The site on this sulfide dehydrogenase from Pseudomonadota poses a mixed chemical problem. Its helices expose valine, isoleucine and tyrosine among glutamines, lysines and a glutamate, so a binder has to cover greasy surface while satisfying polar groups that would otherwise face water.

Target sequence: MKKIYLFSYLILFFSNSLIAQADSVMKLGLEVYNNKAQCGVCHILQTAGSEGQIGPNLDQLKPQVGQIISAVTNGIGVMPAFEGILTVEEIEAVAYYVSKSTNK

Starting nanobody (VHH): DVQLVESGGGLVQAGGSLRLSCAASGFTIDDPNSYWGRQAPGKGREWVSDINLGTGKTYYASSVKGRFTISRDNAKNTLYLQMNNLKPEDTALYYCVKVHETESSVRFVWGQGTQVTVSS

Folding the sequences together gives this model.
Amino acid sequence: MKKIYLFSYLILFFSNSLIAQADSVMKLGLEVYNNKAQCGVCHILQTAGSEGQIGPNLDQLKPQVGQIISAVTNGIGVMPAFEGILTVEEIEAVAYYVSKSTNK
Amino acid sequence: DVQLVESGGGLVQAGGSLRLSCAASGFTIDDPNSYWGRQAPGKGREWVSDINLGTGKTYYASSVKGRFTISRDNAKNTLYLQMNNLKPEDTALYYCVKVHETESSVRFVWGQGTQVTVSS
């Protein structure tokens, strides 16, 4: 909990994003990765400790943020679509987490 | 104070070309967290193209590869999408996205988009 919610809750009628703390976005991304979407069942990502072998090794693939968002939103092949299951914020958070963890 | 404004959309005949622009204000679009997406009527958001600004490497969805080219102009703080050999299935609202980072915050910024309509 903490001061992280300092926040910057801005109502931007022509912007479709909320301001969030970087470390809280990383924490949400990891929570989504491990718990809500369970991405590690299928993917290797060393930062998350996952060793799934069904999908590509994310540390090797080094996907871009847009690629991750599209794959998580729409699904690809045996990877299920998460639109309607994850919120836009959750999809953005996991995409940021994976991208930052793999494109150091 | 952070905004993205897309422009360059319009009505074009199949086989034609358009160049979309994404002008950024309040920040620079100079890191690998910028991309173009699109949304056709009644469909989900589809990723179109990324650019890794550190390496210069570009990435494209299979449906647009060979026809679309992403680029940037750092002096104008603008990301471009050159779209050639347009097809009716390219009809969509096109938008750009920037993951804007500061020392302590992260924000996904995207604007209202620019409409591209490809007539047969």

Every structure and effect on binding here is a structure prediction model's estimate, presumably reasonable but never measured. Numbering is sequential along each chain, not by an antibody scheme. Residues are the binder's unless marked as the target's. Each step mutates the template, meaning the best design so far, and is compared with it.

## Step 1: E101S/S105R

If E101S/S105R is engineered into this binder, the target is predicted to find it an essentially unchanged partner. In CDR3, E101 gives up a hydrogen bond to target Y96 and a salt bridge to target K100, while R105 finds no steady partner. The pose shifts, which may offset the loss. The starting design remains the template.

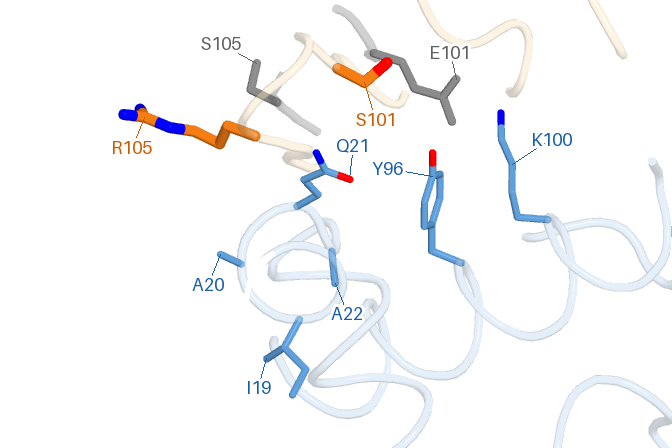
E101S/S105R near target A22, Y96 and K100, with old side chains gray, new ones orange and target residues blue. In every panel, a dashed line is a polar contact in that particular model; the text counts only contacts that most of the models share.

## Step 2: F108L

For F108L, the model expects binding to fall. F108 in CDR3 rests against target E92, and the leucine variant cannot be placed reliably. A broad, flat ring may cover this helix better than a smaller, branched side chain.

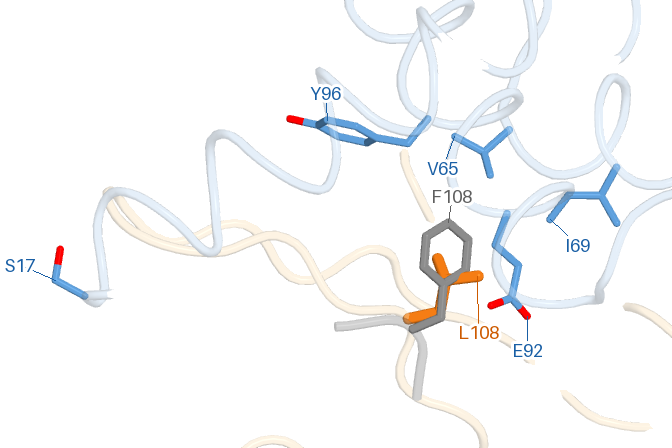
F108L with target V65, I69, E92 and Y96.

## Step 3: E101I

The modelled grip of the E101I variant on the target loosens. Isoleucine cannot reproduce glutamate's polar bonds to target Y96 and K100, and the pose becomes uncertain. Step 1 loses those bonds at no net cost, so the trouble may include putting a branched hydrophobe in a polar spot.

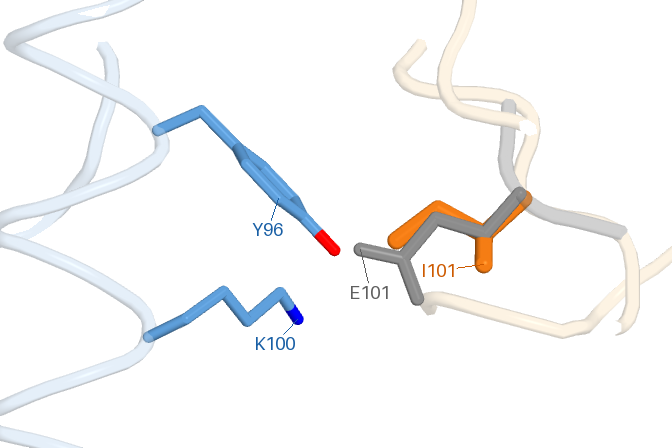
E101I with target Y96 and K100.

## Step 4: V106Y

log: mut=V106Y vs ref=template -> predicted worse. V106 in CDR3 nestles against target A22 and Y96, with a main-chain hydrogen bond to target A20. The variant has no dependable pose, plausibly because tyrosine is too bulky for that space.

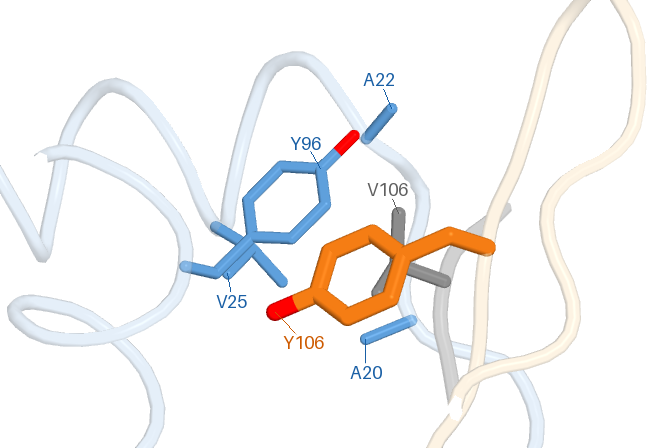
V106Y with target A20, A22, V25 and Y96.

## Step 5: D30S/P32V/G54N/S105G

Per the model, D30S/P32V/G54N/S105G probably lowers affinity for the target. P32 only grazes target Q64, S105 skims target I19 to A22, and the other two make no lasting contact. Such faint contacts do not explain why the docking becomes uncertain.

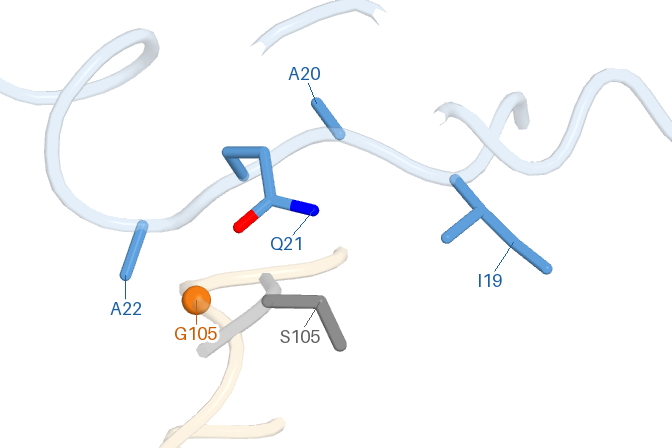
S105G near target I19 to A22, with the variant laid onto the template's pose.

## Step 6: V106Y/F108Y

If V106Y/F108Y is introduced, the target is expected to find the binder a looser partner. Both positions touch the target in the template, and the variant finds no clear placement. V106Y is already unfavorable alone, so this says little about a hydroxyl at 108.

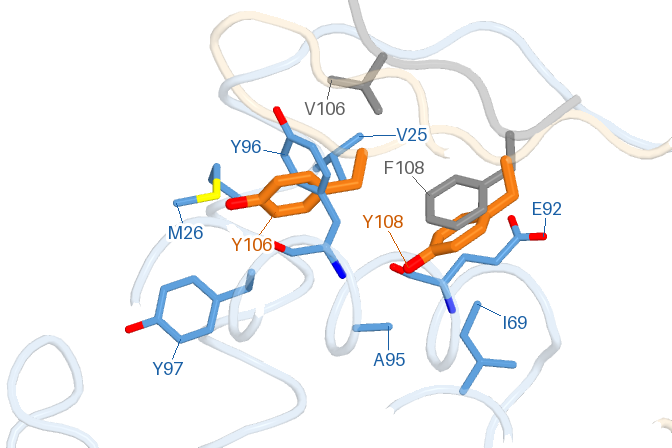
V106Y/F108Y laid onto the template's pose, with target V25, I69, E92 and Y96.

## Step 7: N33F/G54R

For N33F/G54R, the model expects binding to rise sharply. In CDR1, N33 hardly reaches target V65 and S99, whereas F33 lies against target V65, Y96, S99, K100 and N103. In CDR2, R54 hydrogen-bonds to the backbone of target N103 and K104, where glycine had no steady contact.

The ring probably buries exposed nonpolar surface while the long arginine reaches the end of the target chain, though their shares cannot be separated. This variant becomes the template.

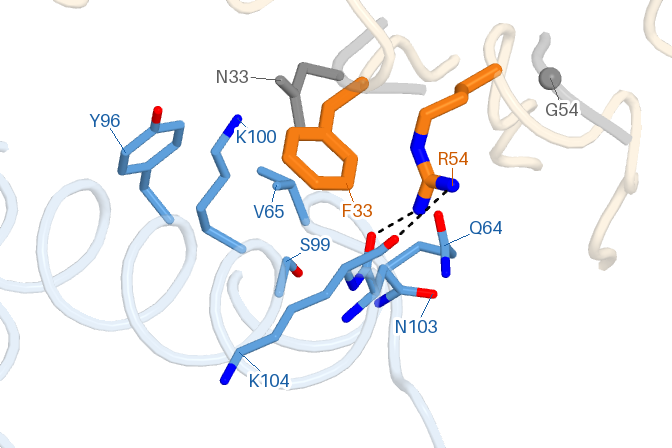
N33F/G54R with target V65, Y96, S99, K100, N103 and K104.

## Step 8: P32E

The predicted grip of the P32E variant neither tightens nor loosens appreciably. Glutamate turns an idle CDR1 position into a salt bridge with target K100, but F33 loses touch with target N103. The two effects may cancel, and the template stays.

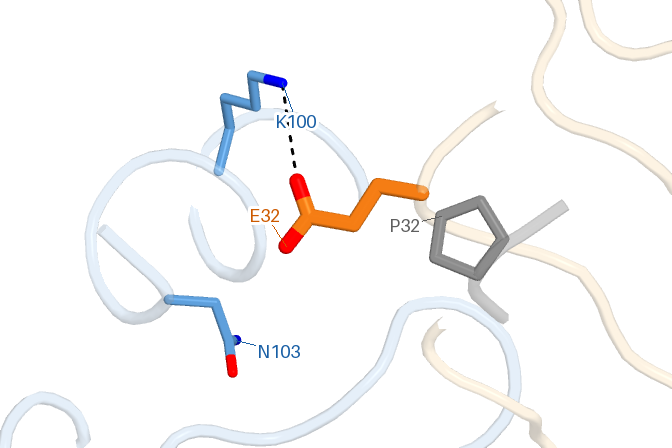
P32E with target K100 and N103.

## Step 9: I29S

log: mut=I29S vs ref=template -> predicted worse. Neither residue engages the target, yet V99 parts from target V65 and S104 loses its main-chain hydrogen bond to target A22. The effect looks indirect, perhaps through the shape of CDR1.

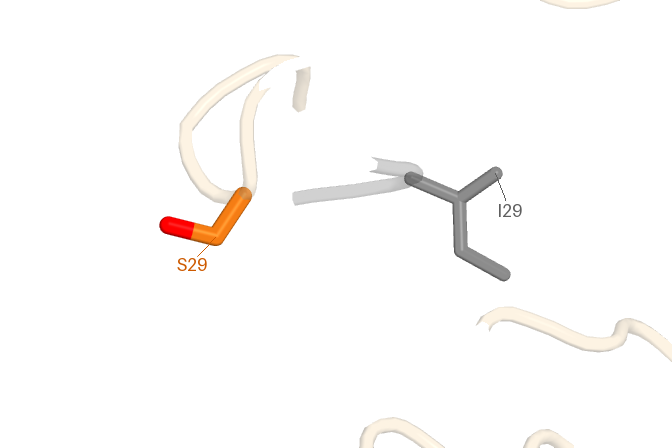
I29S with the old binder laid onto the new pose, and no target residue close enough to draw.

## Step 10: I29S/Y35F/K57D/Y59L

Per the model, I29S/Y35F/K57D/Y59L probably boosts affinity. F35 keeps tyrosine's contacts with target V65, G66 and I69, a nonpolar patch that may suit a ring without a hydroxyl. In CDR2, L59 touches target P63 and Q67 as well as the Q64 that Y59 covered, and the previously unengaged position 57 gains a backbone hydrogen bond with target Q64.

Other bonds rearrange: D31 gains one to target Y96 and R54 loses one to target N103. No single mutation can take the credit, and all four enter the template, including I29S, which is unfavorable alone.

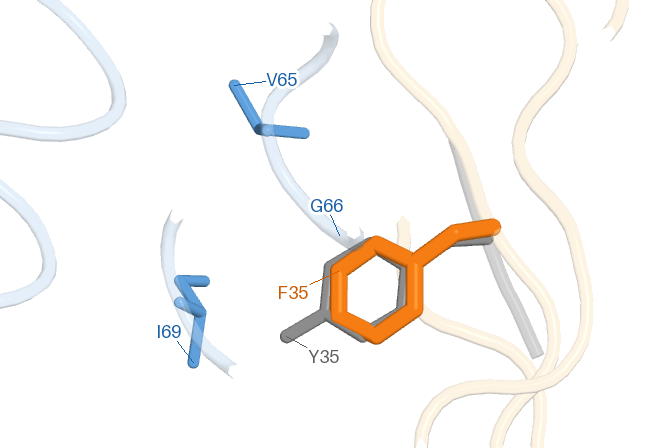
Y35F with target V65, G66 and I69.

## Step 11: D50T/F108L

If D50T/F108L is built in, the target is predicted to find this a far looser partner. D50 in CDR2 hydrogen-bonds to the backbone of target V65, G66 and Q67, and F108 now spans target V65, I69, E92 and Y96. With both replaced, no reliable pose emerges. F108L already hurts in step 2, leaving the cost of D50T unclear.

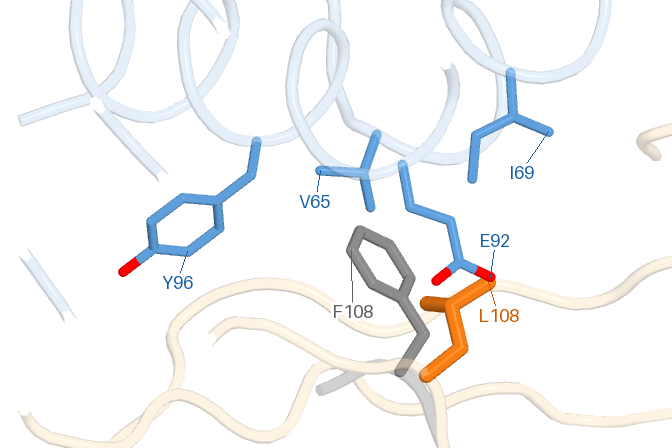
F108L with target V65, I69, E92 and Y96, the variant laid onto the template's pose.

## Step 12: P32E

For P32E on the current template, the model expects binding to rise. E32 again forms the salt bridge to target K100 that proline cannot. This time N52 settles against target Q64 and R54 regains target N103, although D31 and D57 lose their hydrogen bonds. The same bridge brings no net gain in step 8, so its value seems to depend on its surroundings. P32E joins the template.

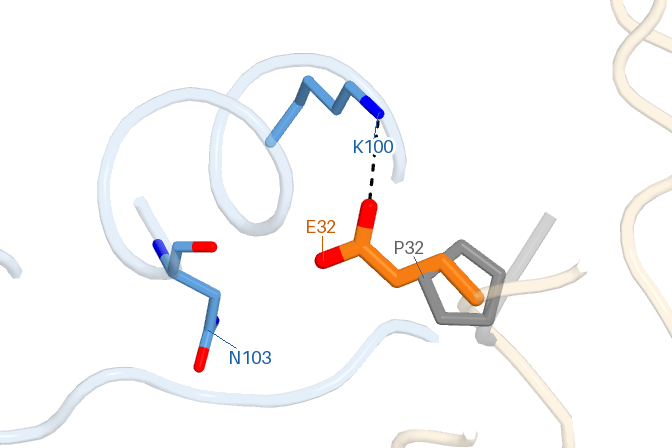
P32E beside target K100 and N103.

## Step 13: F33I

The computed grip of the F33I variant loosens greatly. Isoleucine still meets target V65 and Y96 but falls short of target S99 and K100. F35 also loses target V65, and N52 loses target Q64, suggesting that the ring at 33 both fills its own site and seats its neighbors.

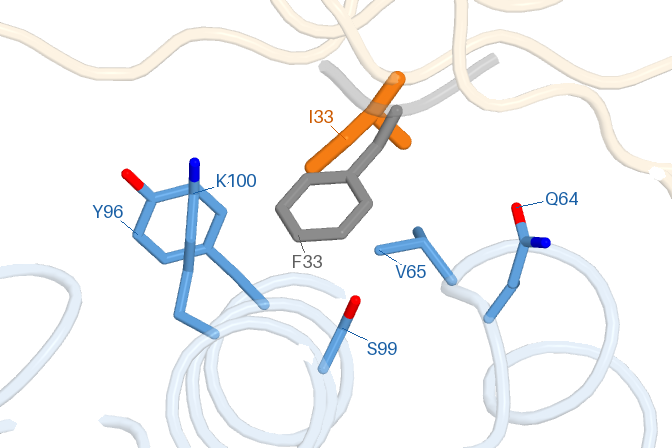
F33I with target Q64, V65, Y96, S99 and K100.

## Step 14: F33N/F35Y/N52D/S104E

log: mut=F33N/F35Y/N52D/S104E vs ref=template -> predicted far worse. N33 retains only target V65, Y35 slips off that same valine, and D52 merely brushes target Q64 where N52 made a hydrogen bond. The E32 salt bridge also goes, while position 104 stays peripheral. Step 13 makes the missing ring at 33 a likely contributor.

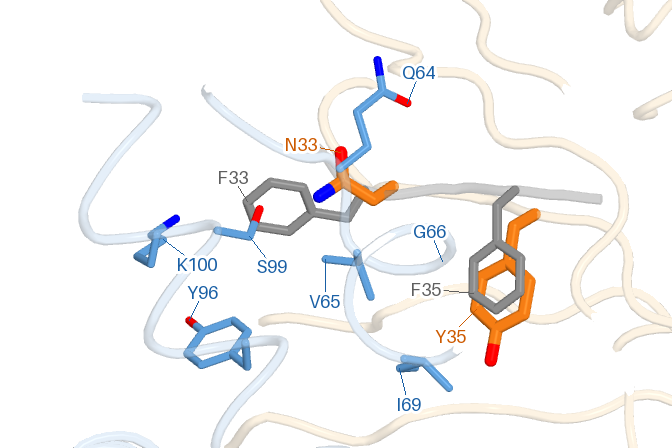
F33N/F35Y with target V65, G66, I69, Y96 and K100.

## Step 15: S104Y

Per the model, S104Y probably does little to alter affinity. Serine in CDR3 skims target Q21 and A22, while tyrosine leans on target L18 and I19. Added contact at this edge of the site seems to be worth little, and the template stays.

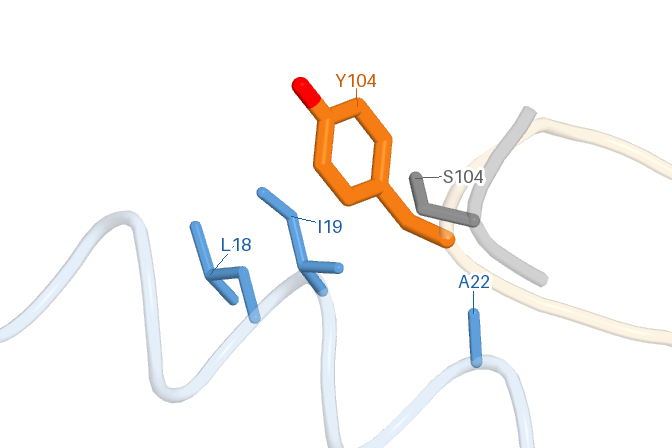
S104Y with target L18, I19 and A22.

## Step 16: F35L/D50N/R54K/S104G

If F35L/D50N/R54K/S104G is engineered in, the target is expected to find it a much looser partner. The mutations remove the ring over target I69, neutralize the carboxylate facing the backbone of target G66 and Q67, and shorten the side chain reaching target N103. The variant cannot be docked with confidence, and the blame cannot be divided.

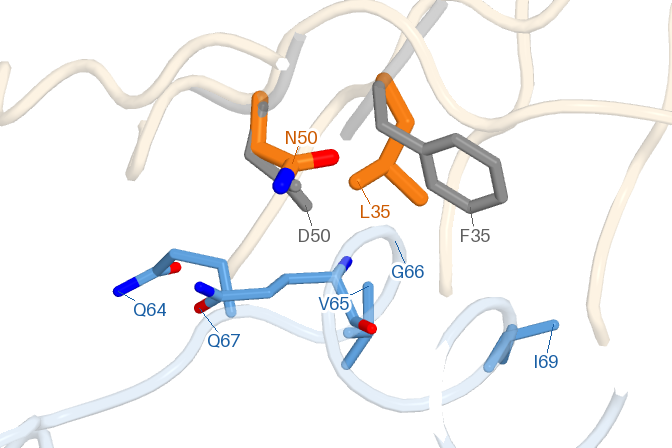
D50N/F35L near target Q64 to Q67 and I69, with the variant laid onto the template's pose.

## Step 17: E32Q/F35M/D50W/N52Q

For E32Q/F35M/D50W/N52Q, the model expects binding to fall steeply. Q32 lacks the charge that pairs with target K100, and the other mutations remodel the face that meets target Q64 to Q67 and I69. With no trustworthy pose, any of them could contribute.

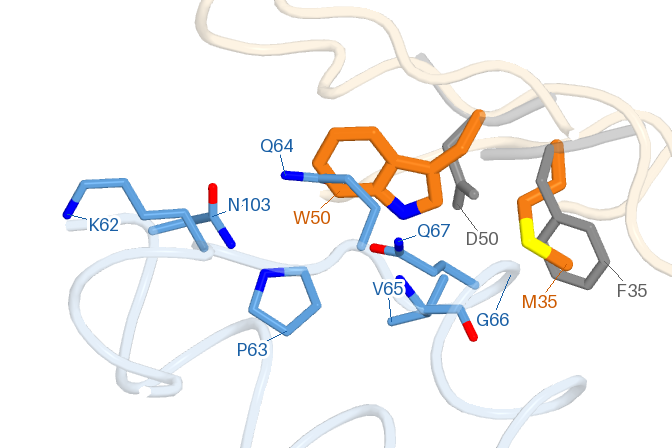
D50W/F35M near target K62 to Q67, with the variant laid onto the template's pose.

## Step 18: D50W

The predicted grip of the D50W variant loosens drastically. D50 bonds to the backbone of target G66 and Q67 at the start of a helix, where free amide NH groups typically welcome a carboxylate. Tryptophan cannot accept those bonds and is much larger, and either difference could explain the unsettled pose. This mutation alone could account for step 17.

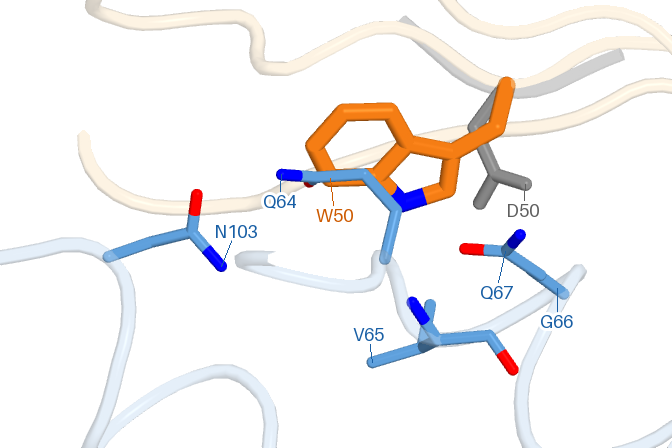
D50W laid onto the template's pose, with target Q64 to Q67 and N103.

## Step 19: F35Y/R54K/L59Y/S104E

log: mut=F35Y/R54K/L59Y/S104E vs ref=template -> predicted worse. K54 lacks arginine's hydrogen bond to target N103 and brings its positive charge near target K100. Y59 loses target Q67, Y35 keeps the same contacts, and E104 has no steady partner. Repulsion and reduced coverage are plausible causes, though neither is isolated.

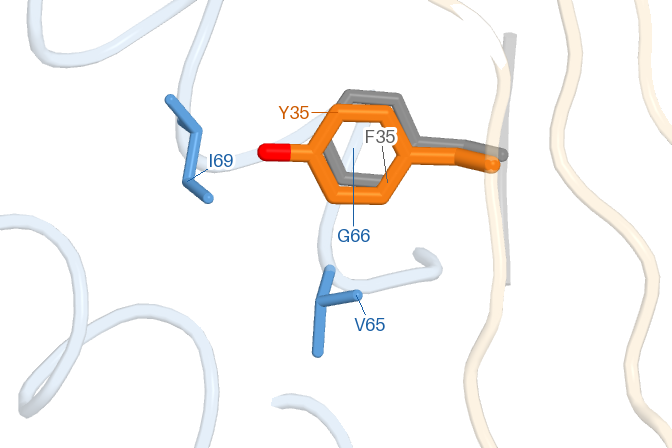
F35Y with target V65, G66 and I69.

## The resulting design

The best design is the template from step 12, carrying I29S/P32E/N33F/Y35F/G54R/K57D/Y59L. Its interface is modelled with confidence, and it is predicted to bind far better than the start.

Final sequence: DVQLVESGGGLVQAGGSLRLSCAASGFTSDDEFSFWGRQAPGKGREWVSDINLRTGDTLYASSVKGRFTISRDNAKNTLYLQMNNLKPEDTALYYCVKVHETESSVRFVWGQGTQVTVSS

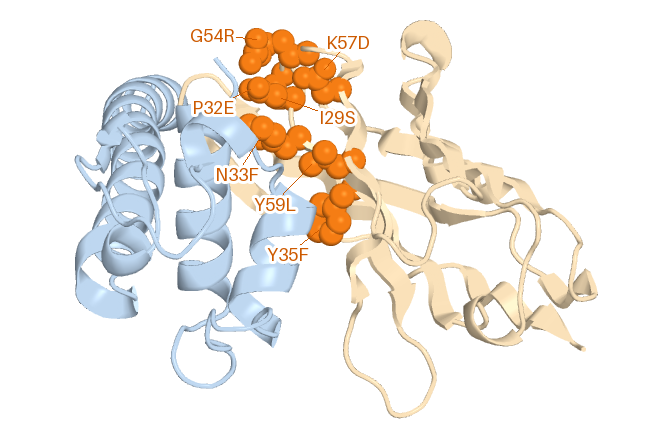
The whole final complex, with the target pale blue, the binder pale orange and side chains that differ from the start as orange spheres.

## What this target wants

The predictions favor aromatic rings over the nonpolar patch formed by target V65, I69 and Y96. Phenylalanine outperforms a smaller aliphatic residue at both 33 and 108. F35 and framework W47 extend the cover, though neither is tested alone.

Around that core, they favor a compact carboxylate at 50 facing the backbone of target G66 and Q67, and glutamate at 32 beside target K100, whose benefit depends on the template. N52 and L59 at target Q64, and R54 at target N103, also appear suitable, on the evidence of combined mutations only.

They disfavor shrinking F33 or F108, putting a bulky ring at 50 or 106, and replacing E101 with isoleucine. Lysine at 54, close to target K100, is probably also best avoided.